Interviewer: The binder covers a largely helical, hydrophobic surface with polar edges on the RuvABC Holliday junction resolvasome endonuclease subunit from Dysgonomonas.

The target is: MKIRAAFDVGKDGAFVVFRDEKPIEKTVMPTVGNQIDLTLIRDILRKYDCENIHVVIEDVHAIFGAAAKSTFNFGWSLGILEGMLAGMGIPYTKVAPKVWQKEMWQGVSPVYKSGKAIDTKATSLIAAKRLFPNEDLRKSGRATLPHDGIVDALLMAEYCRRKF

The starting 78-residue minibinder is: QEEEREEARRVRNALFDEIERLEEEEESTSEEARAETFAFFRSVALEFLEAVRRGALEEFYRRTIREFRELRRRRRRR

A model of the two together, with the target as the first chain:
């Protein structure tokens, strides 16, 4: 049995867990206010902790243009998650967005925002639908649109499965 | 355990409120300064987890505020 997981932290974050080749959980990050819920994250990590586990977290160094409080919350959430993984002895790797996107977007032509910057969310959605056409990417059965955090976490967890 | 979780939440919120207040005192904040604050909070989160484990949250709070004020002081001297 092989557990490969990824966490996408931030305002609309999520986590995804693979058992072998199958995603067995896709869930919005538990939060209290604007902060990740430490107790629930610990419980998630304990639930899936096993001898053959590896976790990917996104290696983001800053966010630009965000309000100061959002910046604090994002940095704090990343530090907390990394600290919990290290403290629990769970193997993990920090992966830059460009790195996992390069792997996961193979065979997908990037989508552009009005002919300017790459629309990474739209491009990742296309990649996720191609790789996992039968997976529900919404945050709930009531939602009408895919959830960006679940899409990103699903791709990062598949990256984790391929590389570790 | 519930009392420990409540104290940790209270200390975290007090820290964020004080840092936000200090940041509002700045007339302008460069992207470089904001990145330094982001990195500061990321690094301090690890110390927070240890402080929770050791029951040393008041010491953590005071040290963290002192370190942030020193970071701002060095920033202003540039």
């Amino acid at each position: 049995m092989k557990i490969r997981a990824a966490f996408d932290v931030g305002k609309d974050g999520a986590f995804v867990v693979f058992r072998d080749e199958k995603p067995i959980e896709k869930t919005v990050m538990p939060t209290v206010g604007n902060q990740i819920d430490l107790t629930l994250i610990r419980d998630i990590l304990r639930k899936y902790d096993c001898e053959n586990i590896h976790v990917v977290i996104e290696d983001v160094h800053a966010i630009f243009g965000a309000a100061a409080k959002s910046t604090f919350n994002f940095g704090w959430s990343l530090g907390i998650l990394e600290g919990m993984l290290a403290g629990m002895g769970i193997p993990y790797t920090k992966v830059a967005p460009k790195v996992w996107q390069k792997e996961m977007w193979q065979g997908v032509s990037p989508v552009y925002k009005s002919g300017k910057a790459i629309d990474t969310k739209a491009t990742s959605l296309i990649a996720a639908k191609r790789l996992f056409p039968n997976e529900d990417l919404r945050k709930s059965g009531r939602a009408t649109l895919p959830h960006d955090g679940i899409v990103d976490a699903l791709l990062m967890a598949e990256y984790c499965r391929r590389k570790f | 355990q519930e009392e420990e979780r409540e104290e940790a939440r209270r200390v975290r919120n007090a820290l964020f409120d004080e840092i936000e207040r200090l940041e509002e005192e700045e007339e302008s904040t460069s992207e470089e300064a904001r990145a330094e604050t982001f990195a500061f909070f990321r690094s301090v989160a690890l110390e927070f987890l240890e402080a929770v484990r050791r029951g040393a949250l008041e010491e953590f709070y005071r040290r963290t505020i002192r370190e942030f004020r020193e970071l701002r002081r060095r920033r202003r001297r540039r």

Designer: Every structure and binding effect here is computed rather than measured. Mutations are always in the binder, and their contact partners belong to the target.

Interviewer: Do Arg5Tyr, Leu15Tyr, Arg42Phe and Val44Leu reduce affinity?

Designer: Yes, predicted affinity falls, and no reliable pose emerges. Phenylalanine cannot keep binder Arg42's salt bridges to Asp59 and Glu82, which may contribute.

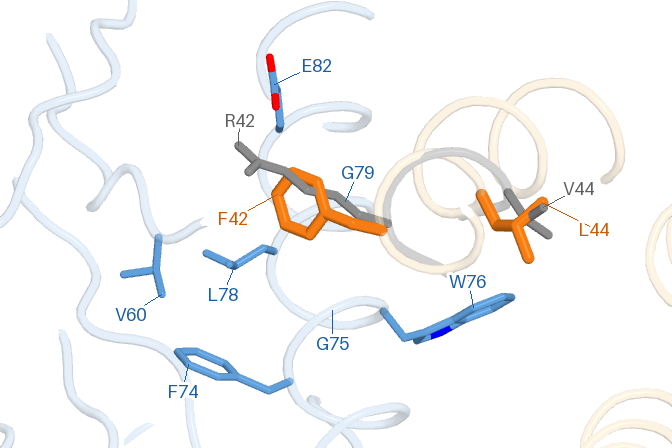
Arg42Phe and Val44Leu on the earlier pose near target Trp76 and Glu82, with old side chains gray, new ones orange and target residues blue. Dashes in these pictures mark polar contacts in a single prediction; some don't hold up in repeat predictions, and the text doesn't count them.

Interviewer: How would you characterise Phe16Gln, Ala35Ile, Val44Trp and Phe48Met?

Designer: Unfavourable: modelled binding suffers. Placement is uncertain, but three of the replaced residues lie against target Trp76, so that packing is probably disturbed.

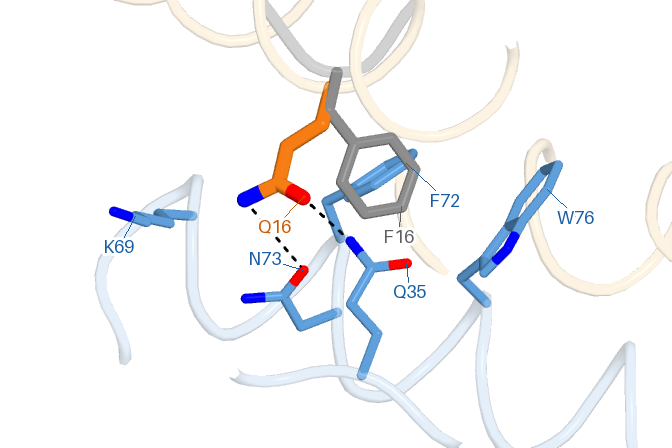
Phe16Gln near target Gln35, Asn73 and Trp76.

Interviewer: Is the Arg5Leu, Arg12Val, Leu15Pro and Phe16Ile variant stronger or weaker?

Designer: Weaker, by prediction, with no dependable pose. Proline may break the first helix just where it meets target Trp76.

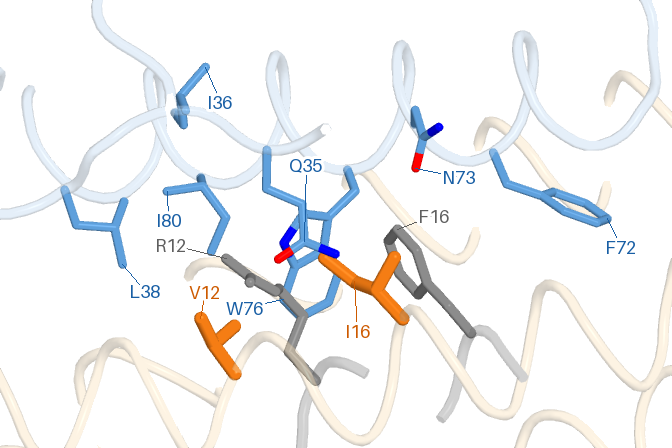
Phe16Ile and Arg12Val near target Gln35 and Trp76.

Interviewer: How do Arg5Leu, Phe16Lys, Glu20Leu and Arg42Lys change binding?

Designer: They boost predicted binding, giving the best design so far. Leu5 removes a positive charge near target Arg42, Lys16 hydrogen-bonds to Asn73, and Leu20 trades a salt bridge with Lys69 for packing. Lys42 keeps the bond to Val60's backbone, losing both salt bridges but also its proximity to Lys94. Less repulsion may help, though no mutation is isolated.

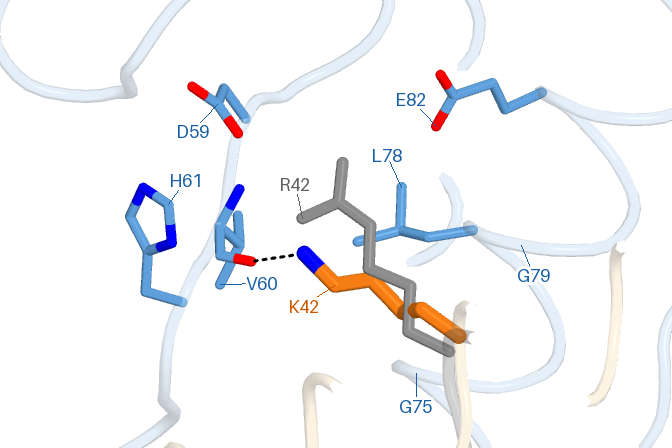
Arg42Lys near target Asp59, Val60 and Glu82.

Interviewer: On that design, are Arg12Glu, Lys16Arg, Glu23Asp and Phe38Met favourable?

Designer: They look neutral in the prediction and are not kept. Glu12 hydrogen-bonds to Trp76, while Met38 stays on phenylalanine's patch but loses Val60, Gly75 and Leu78. Gains and losses may cancel.

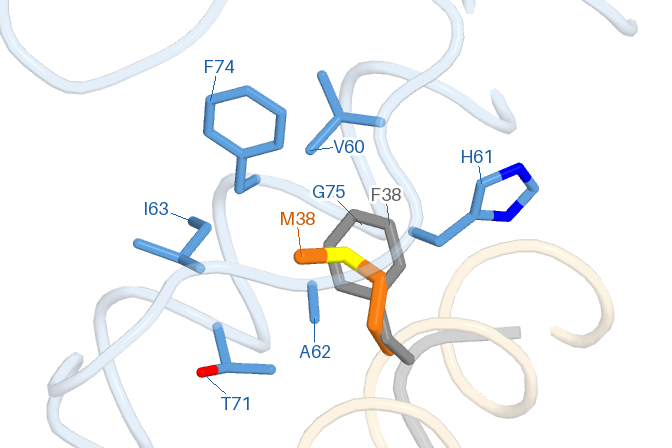
Phe38Met near target His61, Ile63 and Phe74.

Interviewer: Do Lys16Arg and Glu23Phe lower affinity?

Designer: Yes, predicted affinity drops sharply. Lys16's bond to Asn73 is at stake, but the previous round tolerates arginine, and without a credible pose the cause is unclear.

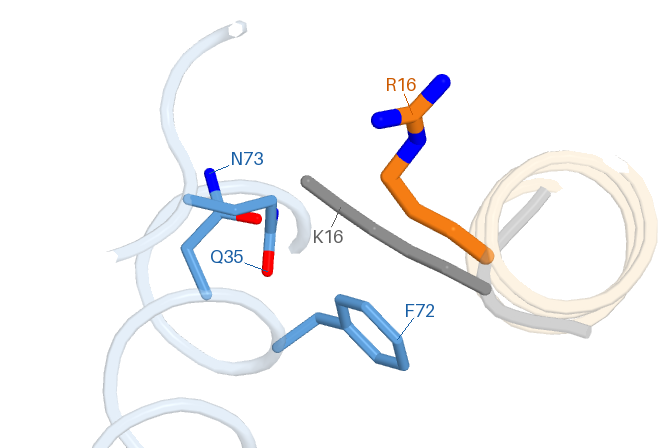
Lys16Arg near target Phe72 and Asn73.

Interviewer: What is the effect of Arg12Tyr, Leu20Glu, Leu46Glu and Leu49Val?

Designer: Very unfavourable: computed binding suffers badly, and placement is unresolved. Glu46 may repel target Glu82, and valine may fall short of Leu49's partners, Ile80, Gly83 and Met84.

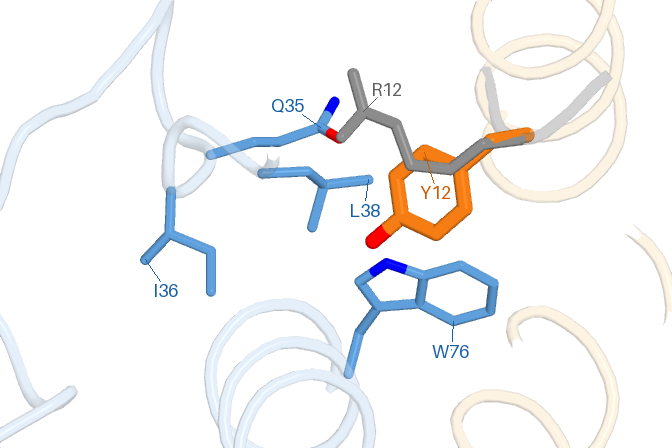
Arg12Tyr on the earlier pose near target Gln35 and Trp76.

Interviewer: Stronger or weaker with Lys42Met and Phe48His?

Designer: Weaker, as modelled. Methionine gives up the hydrogen bond to Val60's backbone. The smaller, more polar His48 keeps Trp76 but loses Leu38 and Ile80, likely loosening the hydrophobic core of the interface.

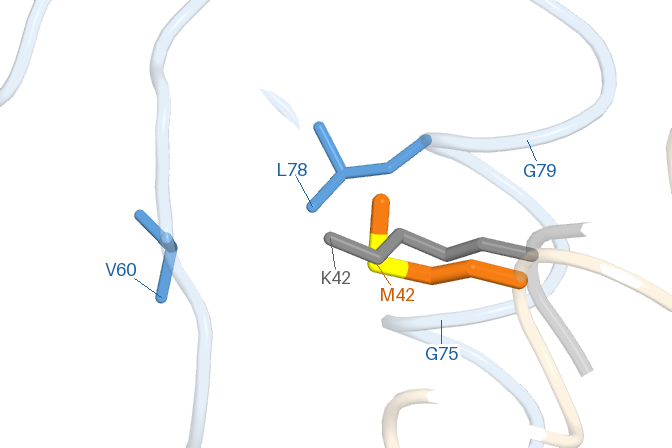
Lys42Met near target Val60, Gly75 and Leu78.

Interviewer: What do Arg12Leu, Arg34Ile, Ala45Phe and Leu46Thr do?

Designer: They erode predicted binding. The pose shifts, position 45 leaves Trp76 and Gly79, and Lys42 loses its bond to Val60. Phenylalanine may be too bulky where alanine sits close against the target helix.

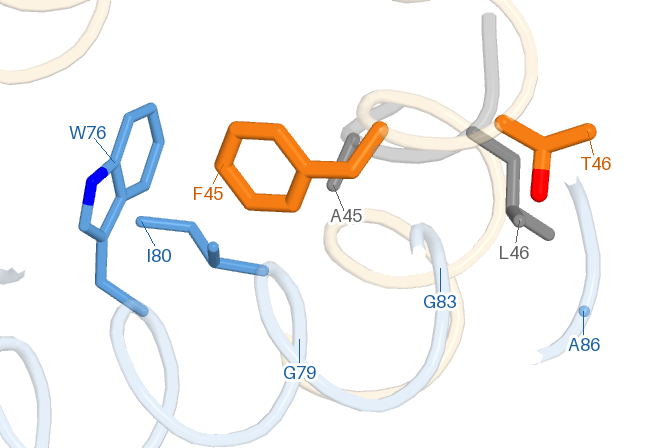
Ala45Phe and Leu46Thr, with binders overlaid, near target Ile80 and Gly83.

Interviewer: Are Phe38Thr and Ala45Val favourable or unfavourable?

Designer: Strongly unfavourable in the model, which cannot place the binder reliably. Threonine probably underfills Phe38's broad site around target Val60, Phe74 and Leu78, while valine may crowd Gly79.

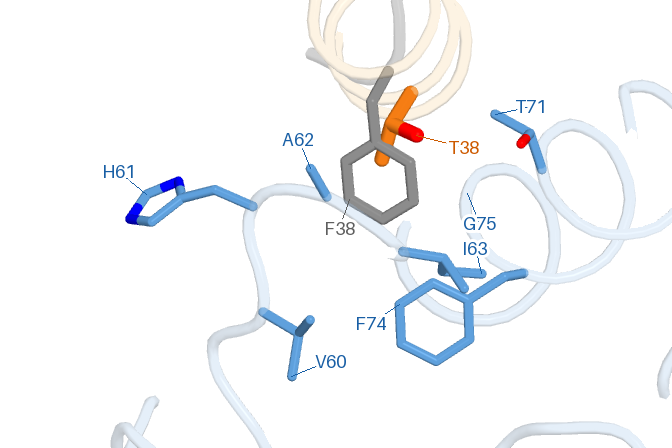
Phe38Thr near target Val60, Thr71 and Phe74.

Interviewer: Do Asn13Lys, Arg34Met, Lys42Tyr and Val44Ile cost affinity?

Designer: Yes, they are expected to reduce it. Tyr42 hydrogen-bonds to Glu82 instead of Val60, Met34 meets Thr71, and Ile44 rests on Trp76. These reasonable contacts don't explain the decline.

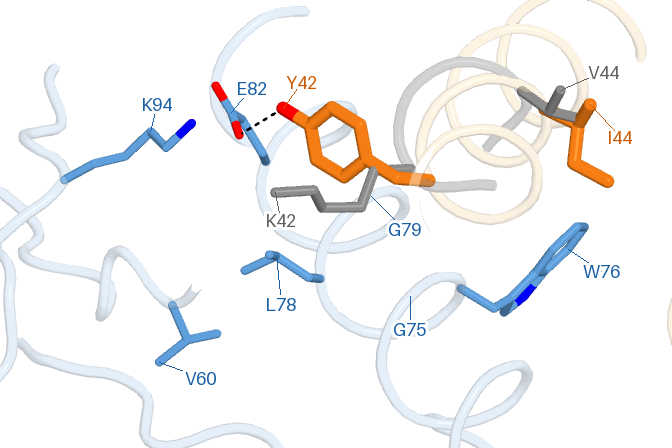
Lys42Tyr and Val44Ile near target Trp76 and Glu82.

Interviewer: How would you describe Lys16Asn with Leu49Ile?

Designer: Highly unfavourable for predicted binding, with no trustworthy pose. The shorter asparagine may not reach Asn73, and isoleucine, branching nearer the backbone, may fit poorly against Gly83.

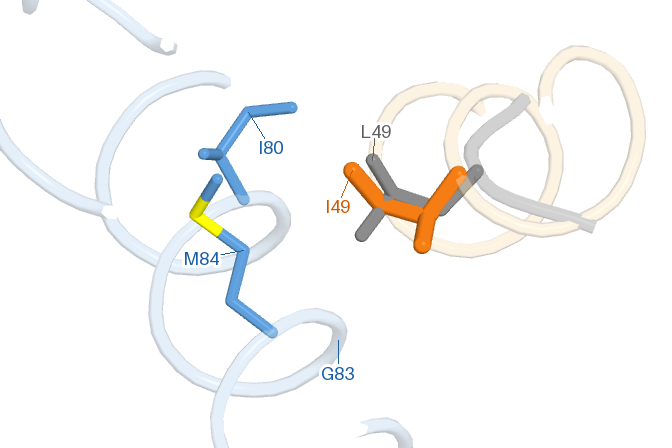
Leu49Ile near target Ile80, Gly83 and Met84.

Interviewer: Do Leu5Val and Glu24Val make a stronger or weaker binder?

Designer: A weaker one, computationally. Neither position makes much contact, so the cause may be indirect: the pose moves, and binder Arg9 loses its bond to Thr39 and Arg12 its packing on Trp76.

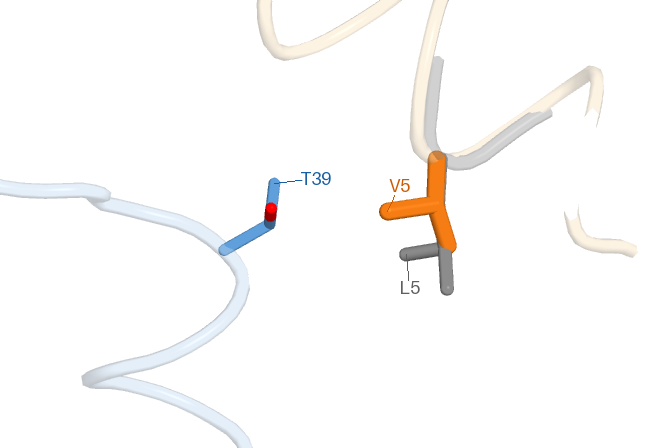
Leu5Val, with binders overlaid, near target Thr39.

Interviewer: How does binding respond to Leu15Met, Lys16Asp, Phe48Arg and Leu49Tyr?

Designer: It erodes severely in the prediction, leaving the pose uncertain. Arg48 would bring a charge among target Leu38, Trp76 and Ile80, a plausible penalty, and Asp16 reverses the charge beside Asn73.

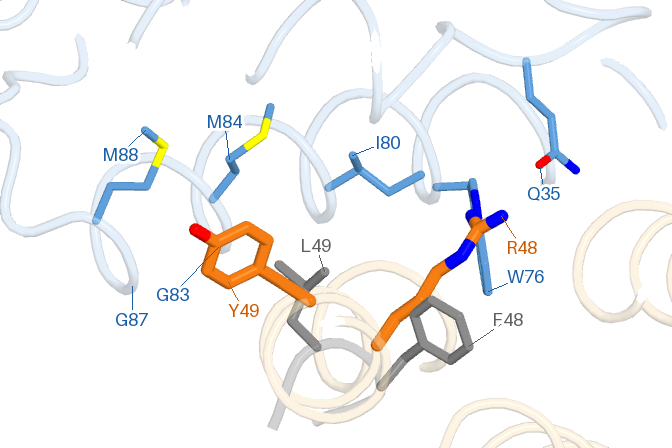
Leu49Tyr and Phe48Arg near target Trp76, Ile80 and Met84.

Interviewer: Favourable or unfavourable: Lys16Arg, Arg34Asp, Phe38Trp and Leu49Phe?

Designer: Very unfavourable for modelled binding. No convincing complex forms, perhaps because larger rings overfill the sites of binder Phe38 and Leu49.

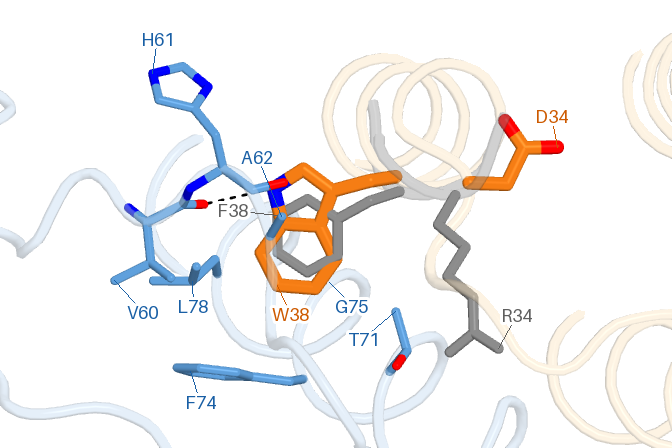
Phe38Trp and Arg34Asp near target His61, Thr71 and Phe74.

Interviewer: Do Phe38Tyr and Val52Ile reduce affinity?

Designer: No, they raise predicted affinity, and both are kept. In a shifted pose, Tyr38 lies against Phe64, Leu78 and Gly79 and hydrogen-bonds to Glu82, while Ile52 only grazes Thr39. The added hydroxyl may suit this boundary between nonpolar and acidic surface.

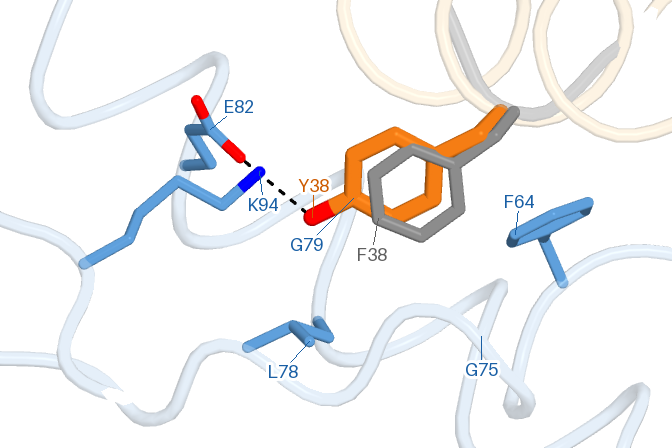
Phe38Tyr, with binders overlaid, near target Phe64, Leu78 and Glu82.

Interviewer: Characterise Arg12Leu, Ile19Leu, Arg53Glu and Arg54Thr.

Designer: Very favourable: computed binding improves greatly, making this the best design so far. Position 53, previously without a steady partner, forms salt bridges with target Arg42 and Arg46. Leu12 nestles against Gln35, Leu38 and Trp76, Leu19 retains Phe72 and Trp76, and Thr54 makes no lasting contact. Charge matching and nonpolar packing may both contribute.

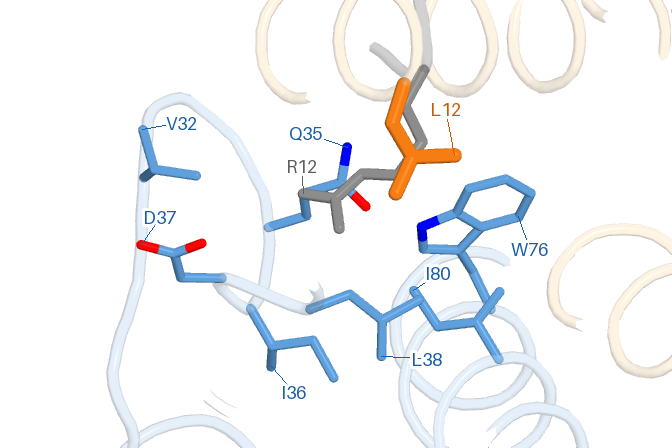
Arg12Leu near target Gln35, Leu38 and Trp76.

Interviewer: Is it stronger or weaker with Glu23Phe and Phe68Tyr added?

Designer: Neither: it is predicted about on par, so they are dropped. Phe23 touches Phe72 as glutamate does, and position 68, in the third helix, has no steady partner either way.

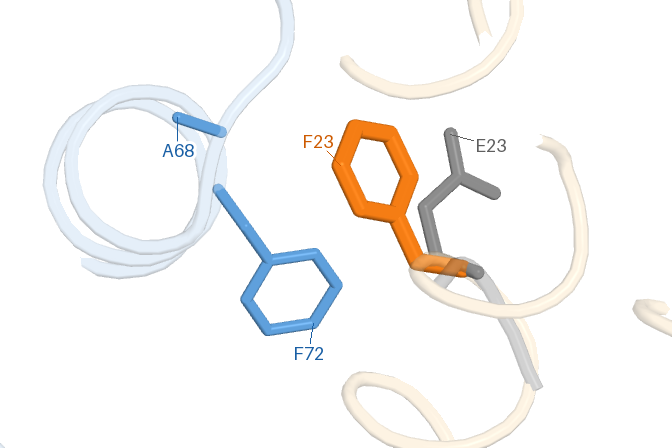
Glu23Phe near target Ala68 and Phe72.

Interviewer: Which design is best overall?

Designer: The one carrying Arg5Leu, Arg12Leu, Phe16Lys, Ile19Leu, Glu20Leu, Phe38Tyr, Arg42Lys, Val52Ile, Arg53Glu and Arg54Thr. It is predicted to bind far better than the start, with a confidently modelled interface.

Its sequence is: QEEELEEARRVLNALKDELLRLEEEEESTSEEARAETYAFFKSVALEFLEAIETGALEEFYRRTIREFRELRRRRRRR

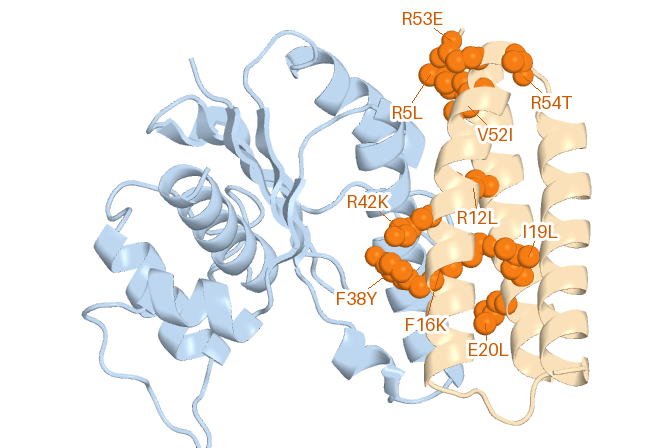
The final complex, with target pale blue, binder pale orange and side chains that differ from the start as orange spheres.

Interviewer: What does this target want from a binder?

Designer: The predictions favour hydrophobic cover around target Phe72 and Trp76, supplied by binder Leu12, Leu19, Phe41 and Val44. Further along the second helix, they favour a small Ala45, an aromatic Phe48 and Leu49. Matched polar groups surround this core: binder Arg9 with Asp37 and Thr39, Lys16 with Asn73, Tyr38 and Lys42 with Glu82, and Glu53 with target Arg42 and Arg46.

They argue against extra bulk at binder position 45, polar residues at 48, replacing Leu49, and threonine or tryptophan at 38. Since every round combines mutations, each of these preferences remains an inference.